Mutating a nanobody against a Geothrix heavy-metal-associated domain

The surface this nanobody covers is built mostly from glycine, alanine and leucine, on two helices and the neighbouring loops of a heavy-metal-associated domain-containing protein from Geothrix.

Target sequence: MSSSITLSVPTMTCGHCVSTIRKALLGLGLAEARIDLKAKEVRIAAPASAVPGVLAALSAEGYPATTL

Starting nanobody (VHH): EVQLVESGGGTVQPGGSLRLSCEVSGTSIIILRAGWDRQAPGKQRELVATIYIVGKIEYADSVKGRFAISRDKDKNTVYLEMNNLKPEDTAVYYCDVLSYDLRTGAIAHSWGQGTQVTVSS

Numbering runs sequentially along each chain, without an antibody scheme. Each variant is made from the baseline, the best design so far, and all mutations are in the binder. Every structure here, and every gain, loss or tie, is a computational estimate rather than a measurement.

Y52I versus the baseline: predicted worse. In CDR2, the binder's Y52 lies across target G27, L28 and G29, where a helix runs into a loop. With isoleucine, the complex cannot be modelled reliably. Glycines leave the backbone exposed, and a flat ring probably covers it better than a shorter, branched side chain.

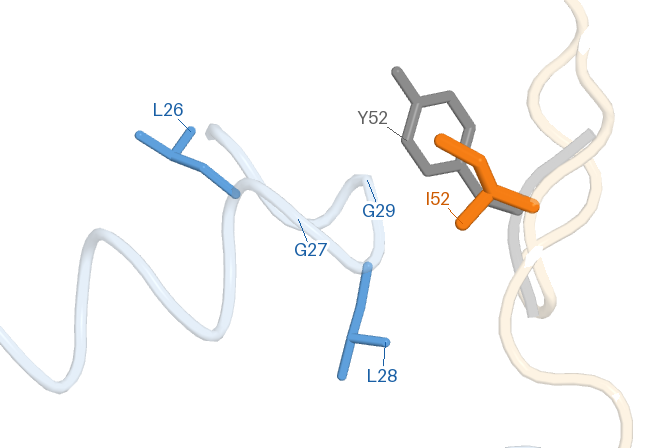
Y52I beside target L26, G27, L28 and G29, with the old side chain gray, the new one orange and target residues blue. Here and below, any dashes link polar atoms that lie close in one sampled model; the description keeps to bonds found in a majority of the models.

G105K in the binder is expected to raise affinity greatly. This CDR3 position only grazes target A60, as either glycine or lysine, so the contacts do not explain the gain. Replacing glycine may restrain the loop, or the positive charge may suit nearby target E61, though no salt bridge appears. G105K joins the baseline.

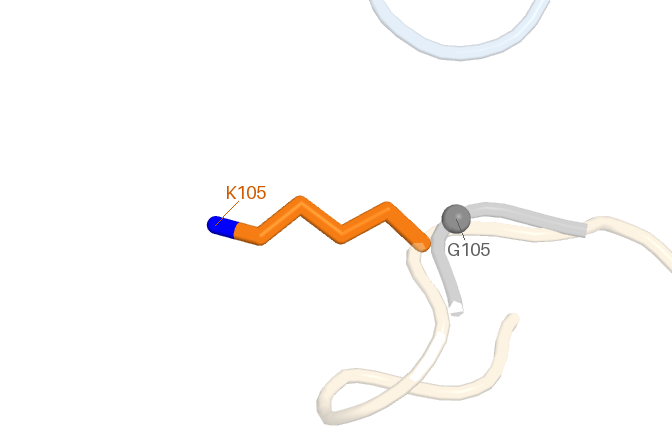
G105K, with no target residue close enough to be drawn.

Introduced into the baseline, I30L+Y52F produces a large loss in predicted binding. The binder's I30, in CDR1, rests on target G53, whereas leucine only brushes target P52 and G53. Phenylalanine keeps the tyrosine's contacts with target G27, L28 and G29. The looser CDR1 fit, the missing hydroxyl or both could be responsible.

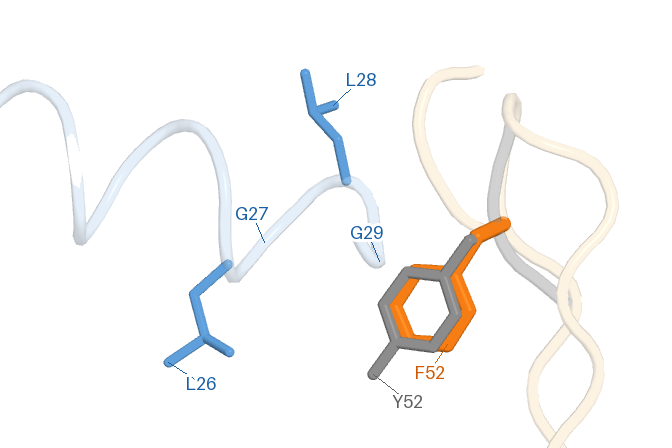
Y52F beside target L26, G27, L28 and G29.

For V54F against the baseline, the prediction is far worse. The binder's V54, in CDR2, sits against target loop residues G29 and L30, and the phenylalanine variant has no dependable placement. A compact valine seems to fit where a rigid ring would crowd the loop.

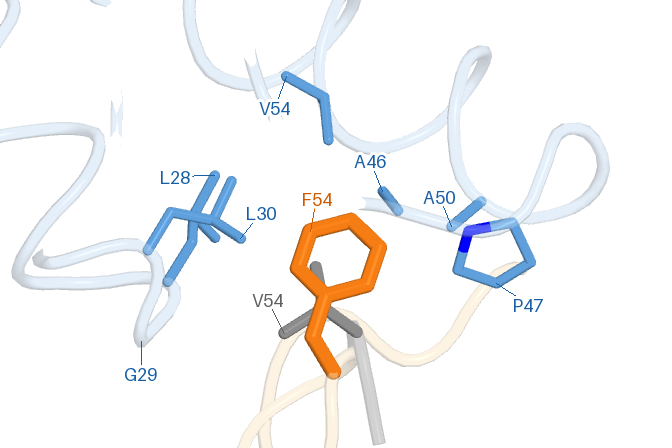
V54F among target L28, G29, L30, A46, P47, A50 and V54.

K105R is expected to leave affinity about where it is. Arginine, like lysine, makes only glancing contact with target A60. Their similarity fits either a charge effect or a benefit from replacing glycine, and does not distinguish the two. The baseline keeps lysine.

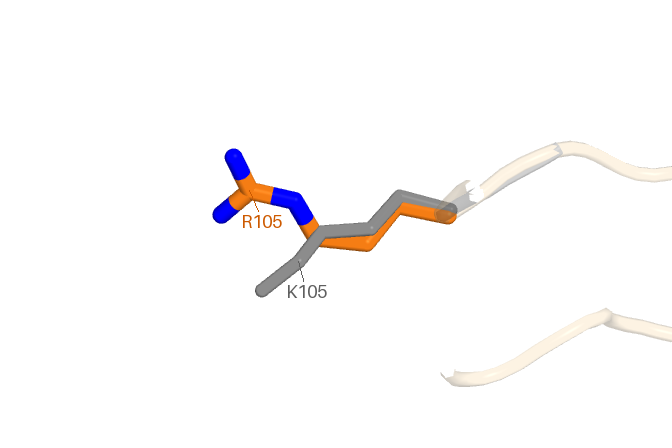
K105R, with no target residue near enough to show.

Placed in the baseline, Y52S causes a large drop in modelled binding. The ring over target G27, L28 and G29 is gone, and the binder's position becomes uncertain. Serine retains a hydroxyl but has little reach or surface, so a hydroxyl alone does not appear to replace tyrosine.

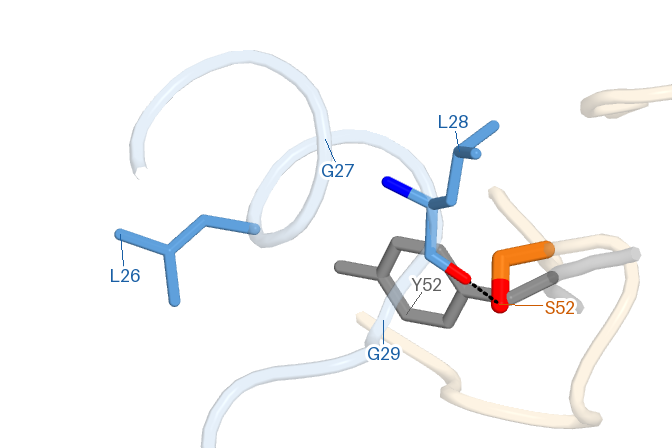
Y52S next to target L26, G27, L28 and G29.

L98R+H109Q versus the baseline: predicted better. Neither of the original CDR3 residues has a lasting contact with the target. The new R98 just reaches target E61, while Q109 stays out of contact. A positive charge near that glutamate could help, but neither mutation is tested alone, so the credit belongs to the pair. The baseline is now G105K+L98R+H109Q.

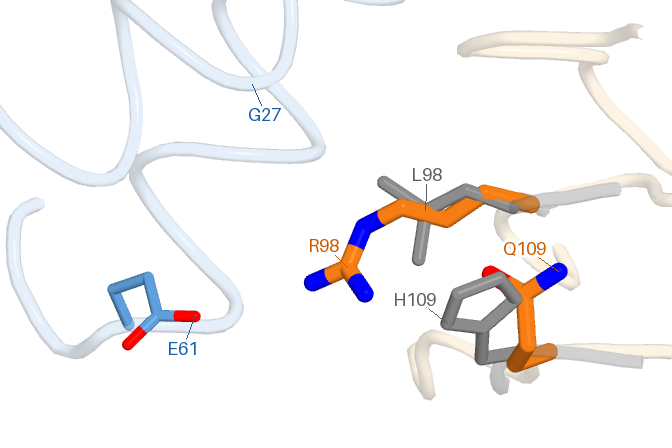
L98R+H109Q with target G27 and E61.

D101N is expected to leave affinity essentially intact. This CDR3 residue makes no persistent target contact as either aspartate or asparagine. Removing its negative charge brings no clear gain, which suggests that a more positive loop is not automatically better. D101 stays.

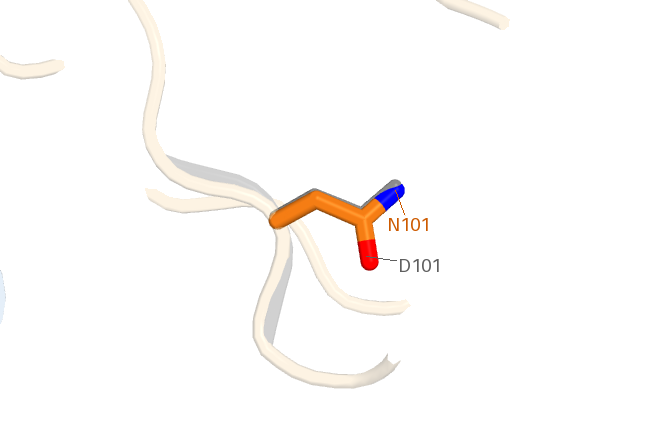
D101N, with no target residue within drawing range.

In the baseline, R33I produces a large loss of computed binding. The binder's R33, in CDR1, only skims target G27, yet the isoleucine variant cannot be placed with confidence. So light a contact does not account for the loss. The arginine may help arrange the neighbouring binder loops.

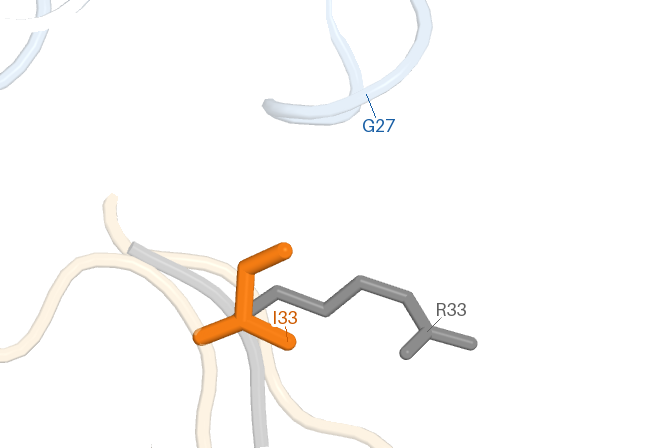
R33I near target G27.

I30N+Y100Q against the baseline: predicted far worse. N30 remains on target G53 and adds a hydrogen bond to its backbone. In CDR3, Y100 covers target A56 and A60, and glutamine trades this for a hydrogen bond to the A56 backbone. Binder K105 settles onto target A60, but binder I53 loses target A50 and binder I107 loses target A57. The new bonds apparently fail to repay the lost nonpolar contact, perhaps because amides must shed water to form them.

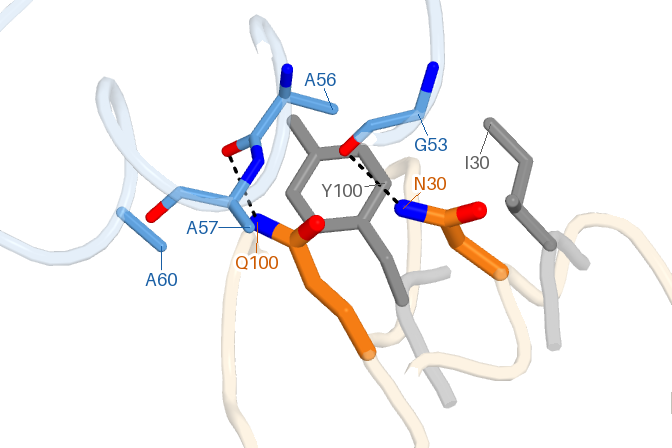
I30N+Y100Q along target G53, A56, A57 and A60.

I30T+K56Y is expected to lower affinity sharply. Threonine, smaller and more polar than isoleucine, no longer keeps contact with target G53. In CDR2, tyrosine lies against target G29 just as lysine does. The visible loss is at binder position 30, although removing the lysine's charge could also matter.

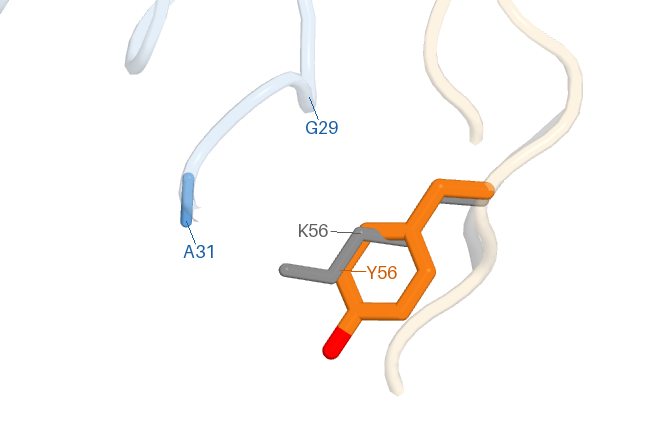
K56Y beside target G29 and A31.

Added to the baseline, I30L+I107R produces a steep fall in predicted binding. L30 still contacts target G53. In CDR3, I107 rests on target A57 and A60, and arginine gives these up for a salt bridge with target E61. Binder L32 also loses target A57, and binder I53 loses target A50. An exposed salt bridge may be a poor exchange for covering the alanines, but I30L prevents assigning the loss to the arginine alone.

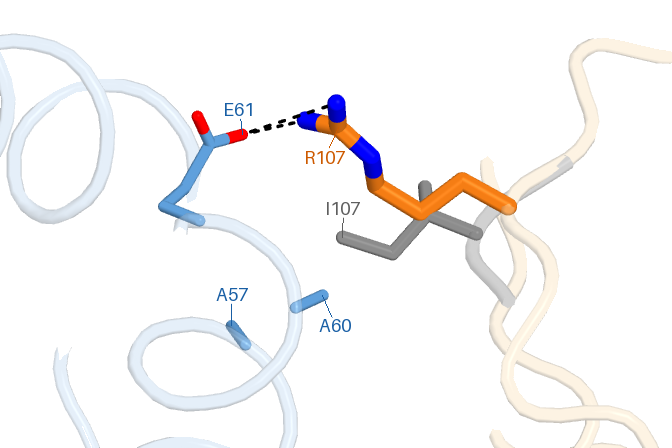
I107R beside target A57, A60 and E61.

Y52V+Y100N compared with the baseline: predicted far worse. This removes the ring over target G27, L28 and G29 together with the ring over target A56 and A60, and no reliable complex emerges. Both replacements are much smaller and probably leave these patches uncovered. Their separate costs are unknown.

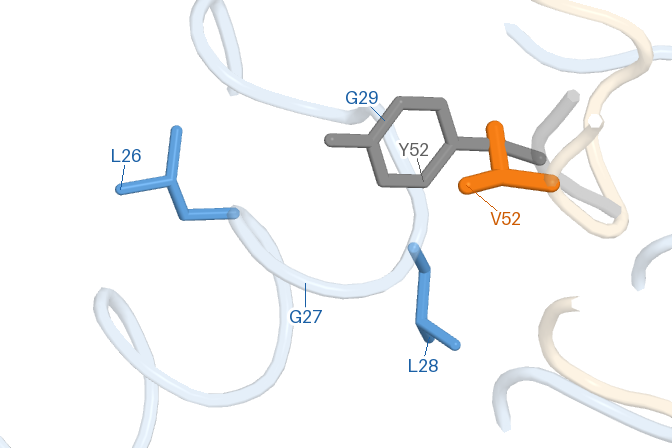
Y52V against target L26, G27, L28 and G29.

Y52T+V54T is expected to weaken binding greatly. In the baseline, Y52 covers target G27 to G29, and V54 meets target G29, L30 and A46. The variant binds in a different modelled orientation, with T52 on target A60 and E61, and T54 on target K23, A24 and E61. Both threonines hydrogen-bond to that glutamate, T54 through its backbone as well. These bonds belong to a displaced binder, and suggest that small polar residues cannot hold CDR2 at its original site.

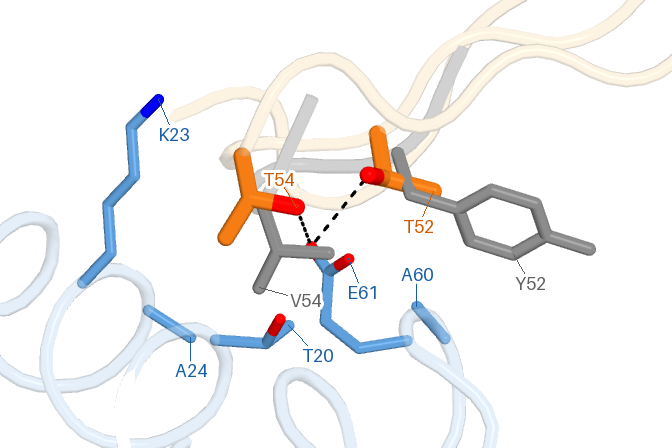
Y52T+V54T with target T20, K23, A24, A60 and E61, the old binder laid onto the new pose.

Introduced into the baseline, L32V brings a large loss in modelled binding. The binder's L32, in CDR1, spans target L28 and A57, linking the two helices. Valine keeps L28 but no longer reaches A57. Both side chains are hydrophobic, so length and shape are the likely difference.

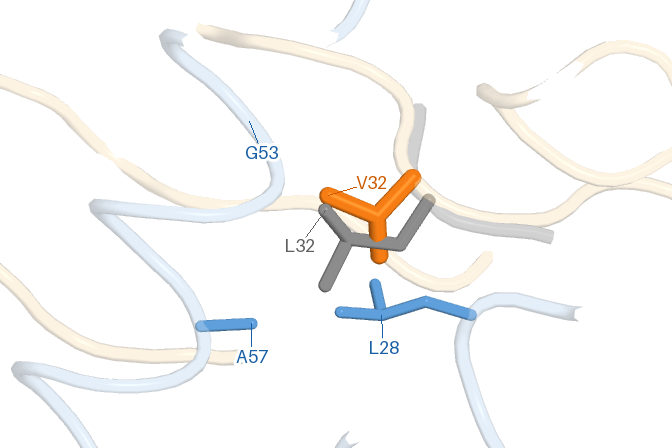
L32V among target L28, G53 and A57.

L32M+V54M versus the baseline: predicted far worse. The leucine on target L28 and A57 and the valine on target G29, L30 and A46 both become methionine, and the model no longer settles on a trustworthy arrangement. Longer, flexible chains may fit these shallow sites poorly, though either mutation could dominate.

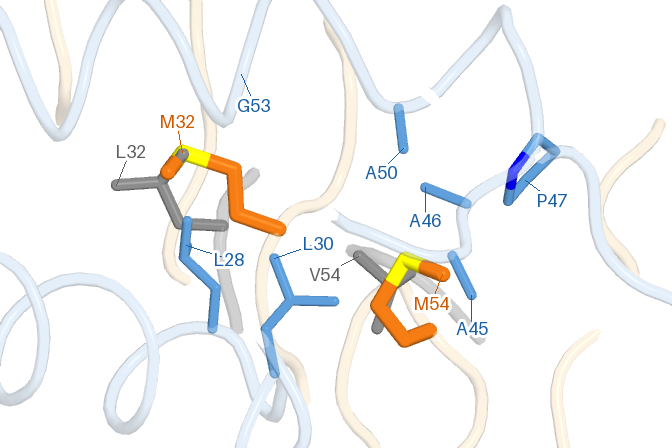
L32M+V54M with target L28, L30, A45, A46, P47, A50 and G53.

I53V is expected to lower affinity. The binder's I53, in CDR2, touches target L28, A50 and G53, and valine loses G53. Binder V54 picks up target A50, while binder L32 and I107 both lose target A57. Removing one methyl group seems to shift how the binder sits, with effects extending into the other loops.

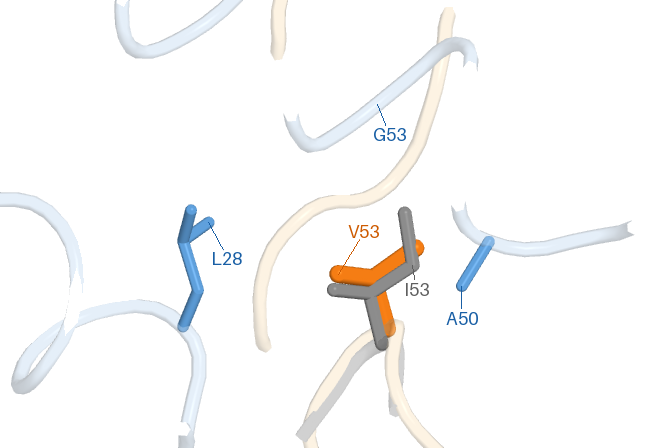
I53V beside target L28, A50 and G53.

Built on the baseline, I30L+L32V produces a large loss in predicted binding. L30 stays on target G53, but V32 again holds target L28 without A57. Binder I53 loses target G53, and binder I107 loses target A57. L32V alone is already very costly, so the result shows that I30L does not rescue it and says little about I30L itself.

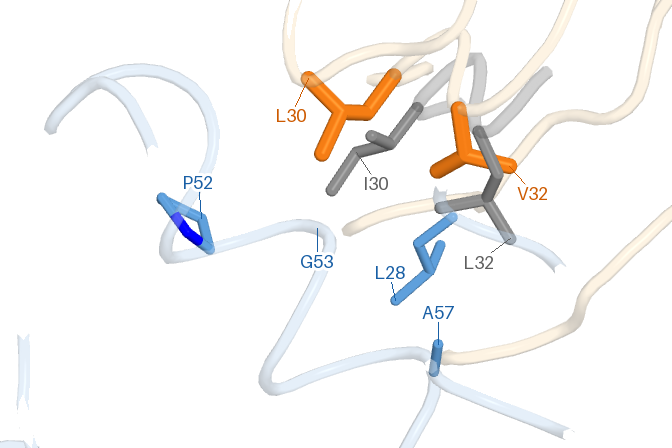
I30L+L32V with target L28, P52, G53 and A57.

The best design overall is G105K+L98R+H109Q, predicted to bind far better than the start and modelled with a confident interface.

Final sequence: EVQLVESGGGTVQPGGSLRLSCEVSGTSIIILRAGWDRQAPGKQRELVATIYIVGKIEYADSVKGRFAISRDKDKNTVYLEMNNLKPEDTAVYYCDVRSYDLRTKAIAQSWGQGTQVTVSS

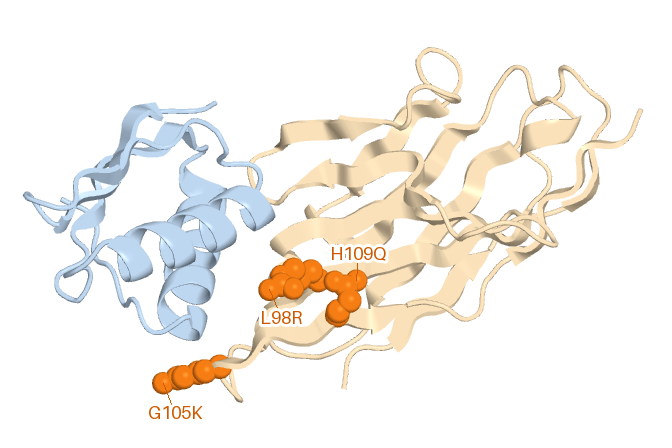
The final complex, with the target pale blue, the binder pale orange and side chains that differ from the start as orange spheres.

On this target, the predictions favor closely fitted, largely nonpolar side chains over the glycines and alanines. In CDR2, they favor tyrosine at 52 across target G27 to G29, isoleucine at 53 on target L28, A50 and G53, and a compact valine at 54 on target G29, L30 and A46. In CDR1, they favor leucine at 32, long enough to join target L28 and A57, and arginine at 33 despite its light contact. Binder I30 on target G53, K56 on target G29, Y100 on target A56 and A60, and I107 on target A57 and A60 complete the interface. The case for keeping these is less direct, since they change only in combinations.

The predicted gains come from the CDR3 margin near target A60 and E61, with lysine or arginine at binder position 105 and R98 paired with Q109. The predictions argue against shrinking the central side chains, putting bulk at binder position 54, or trading nonpolar coverage for a hydrogen bond or salt bridge.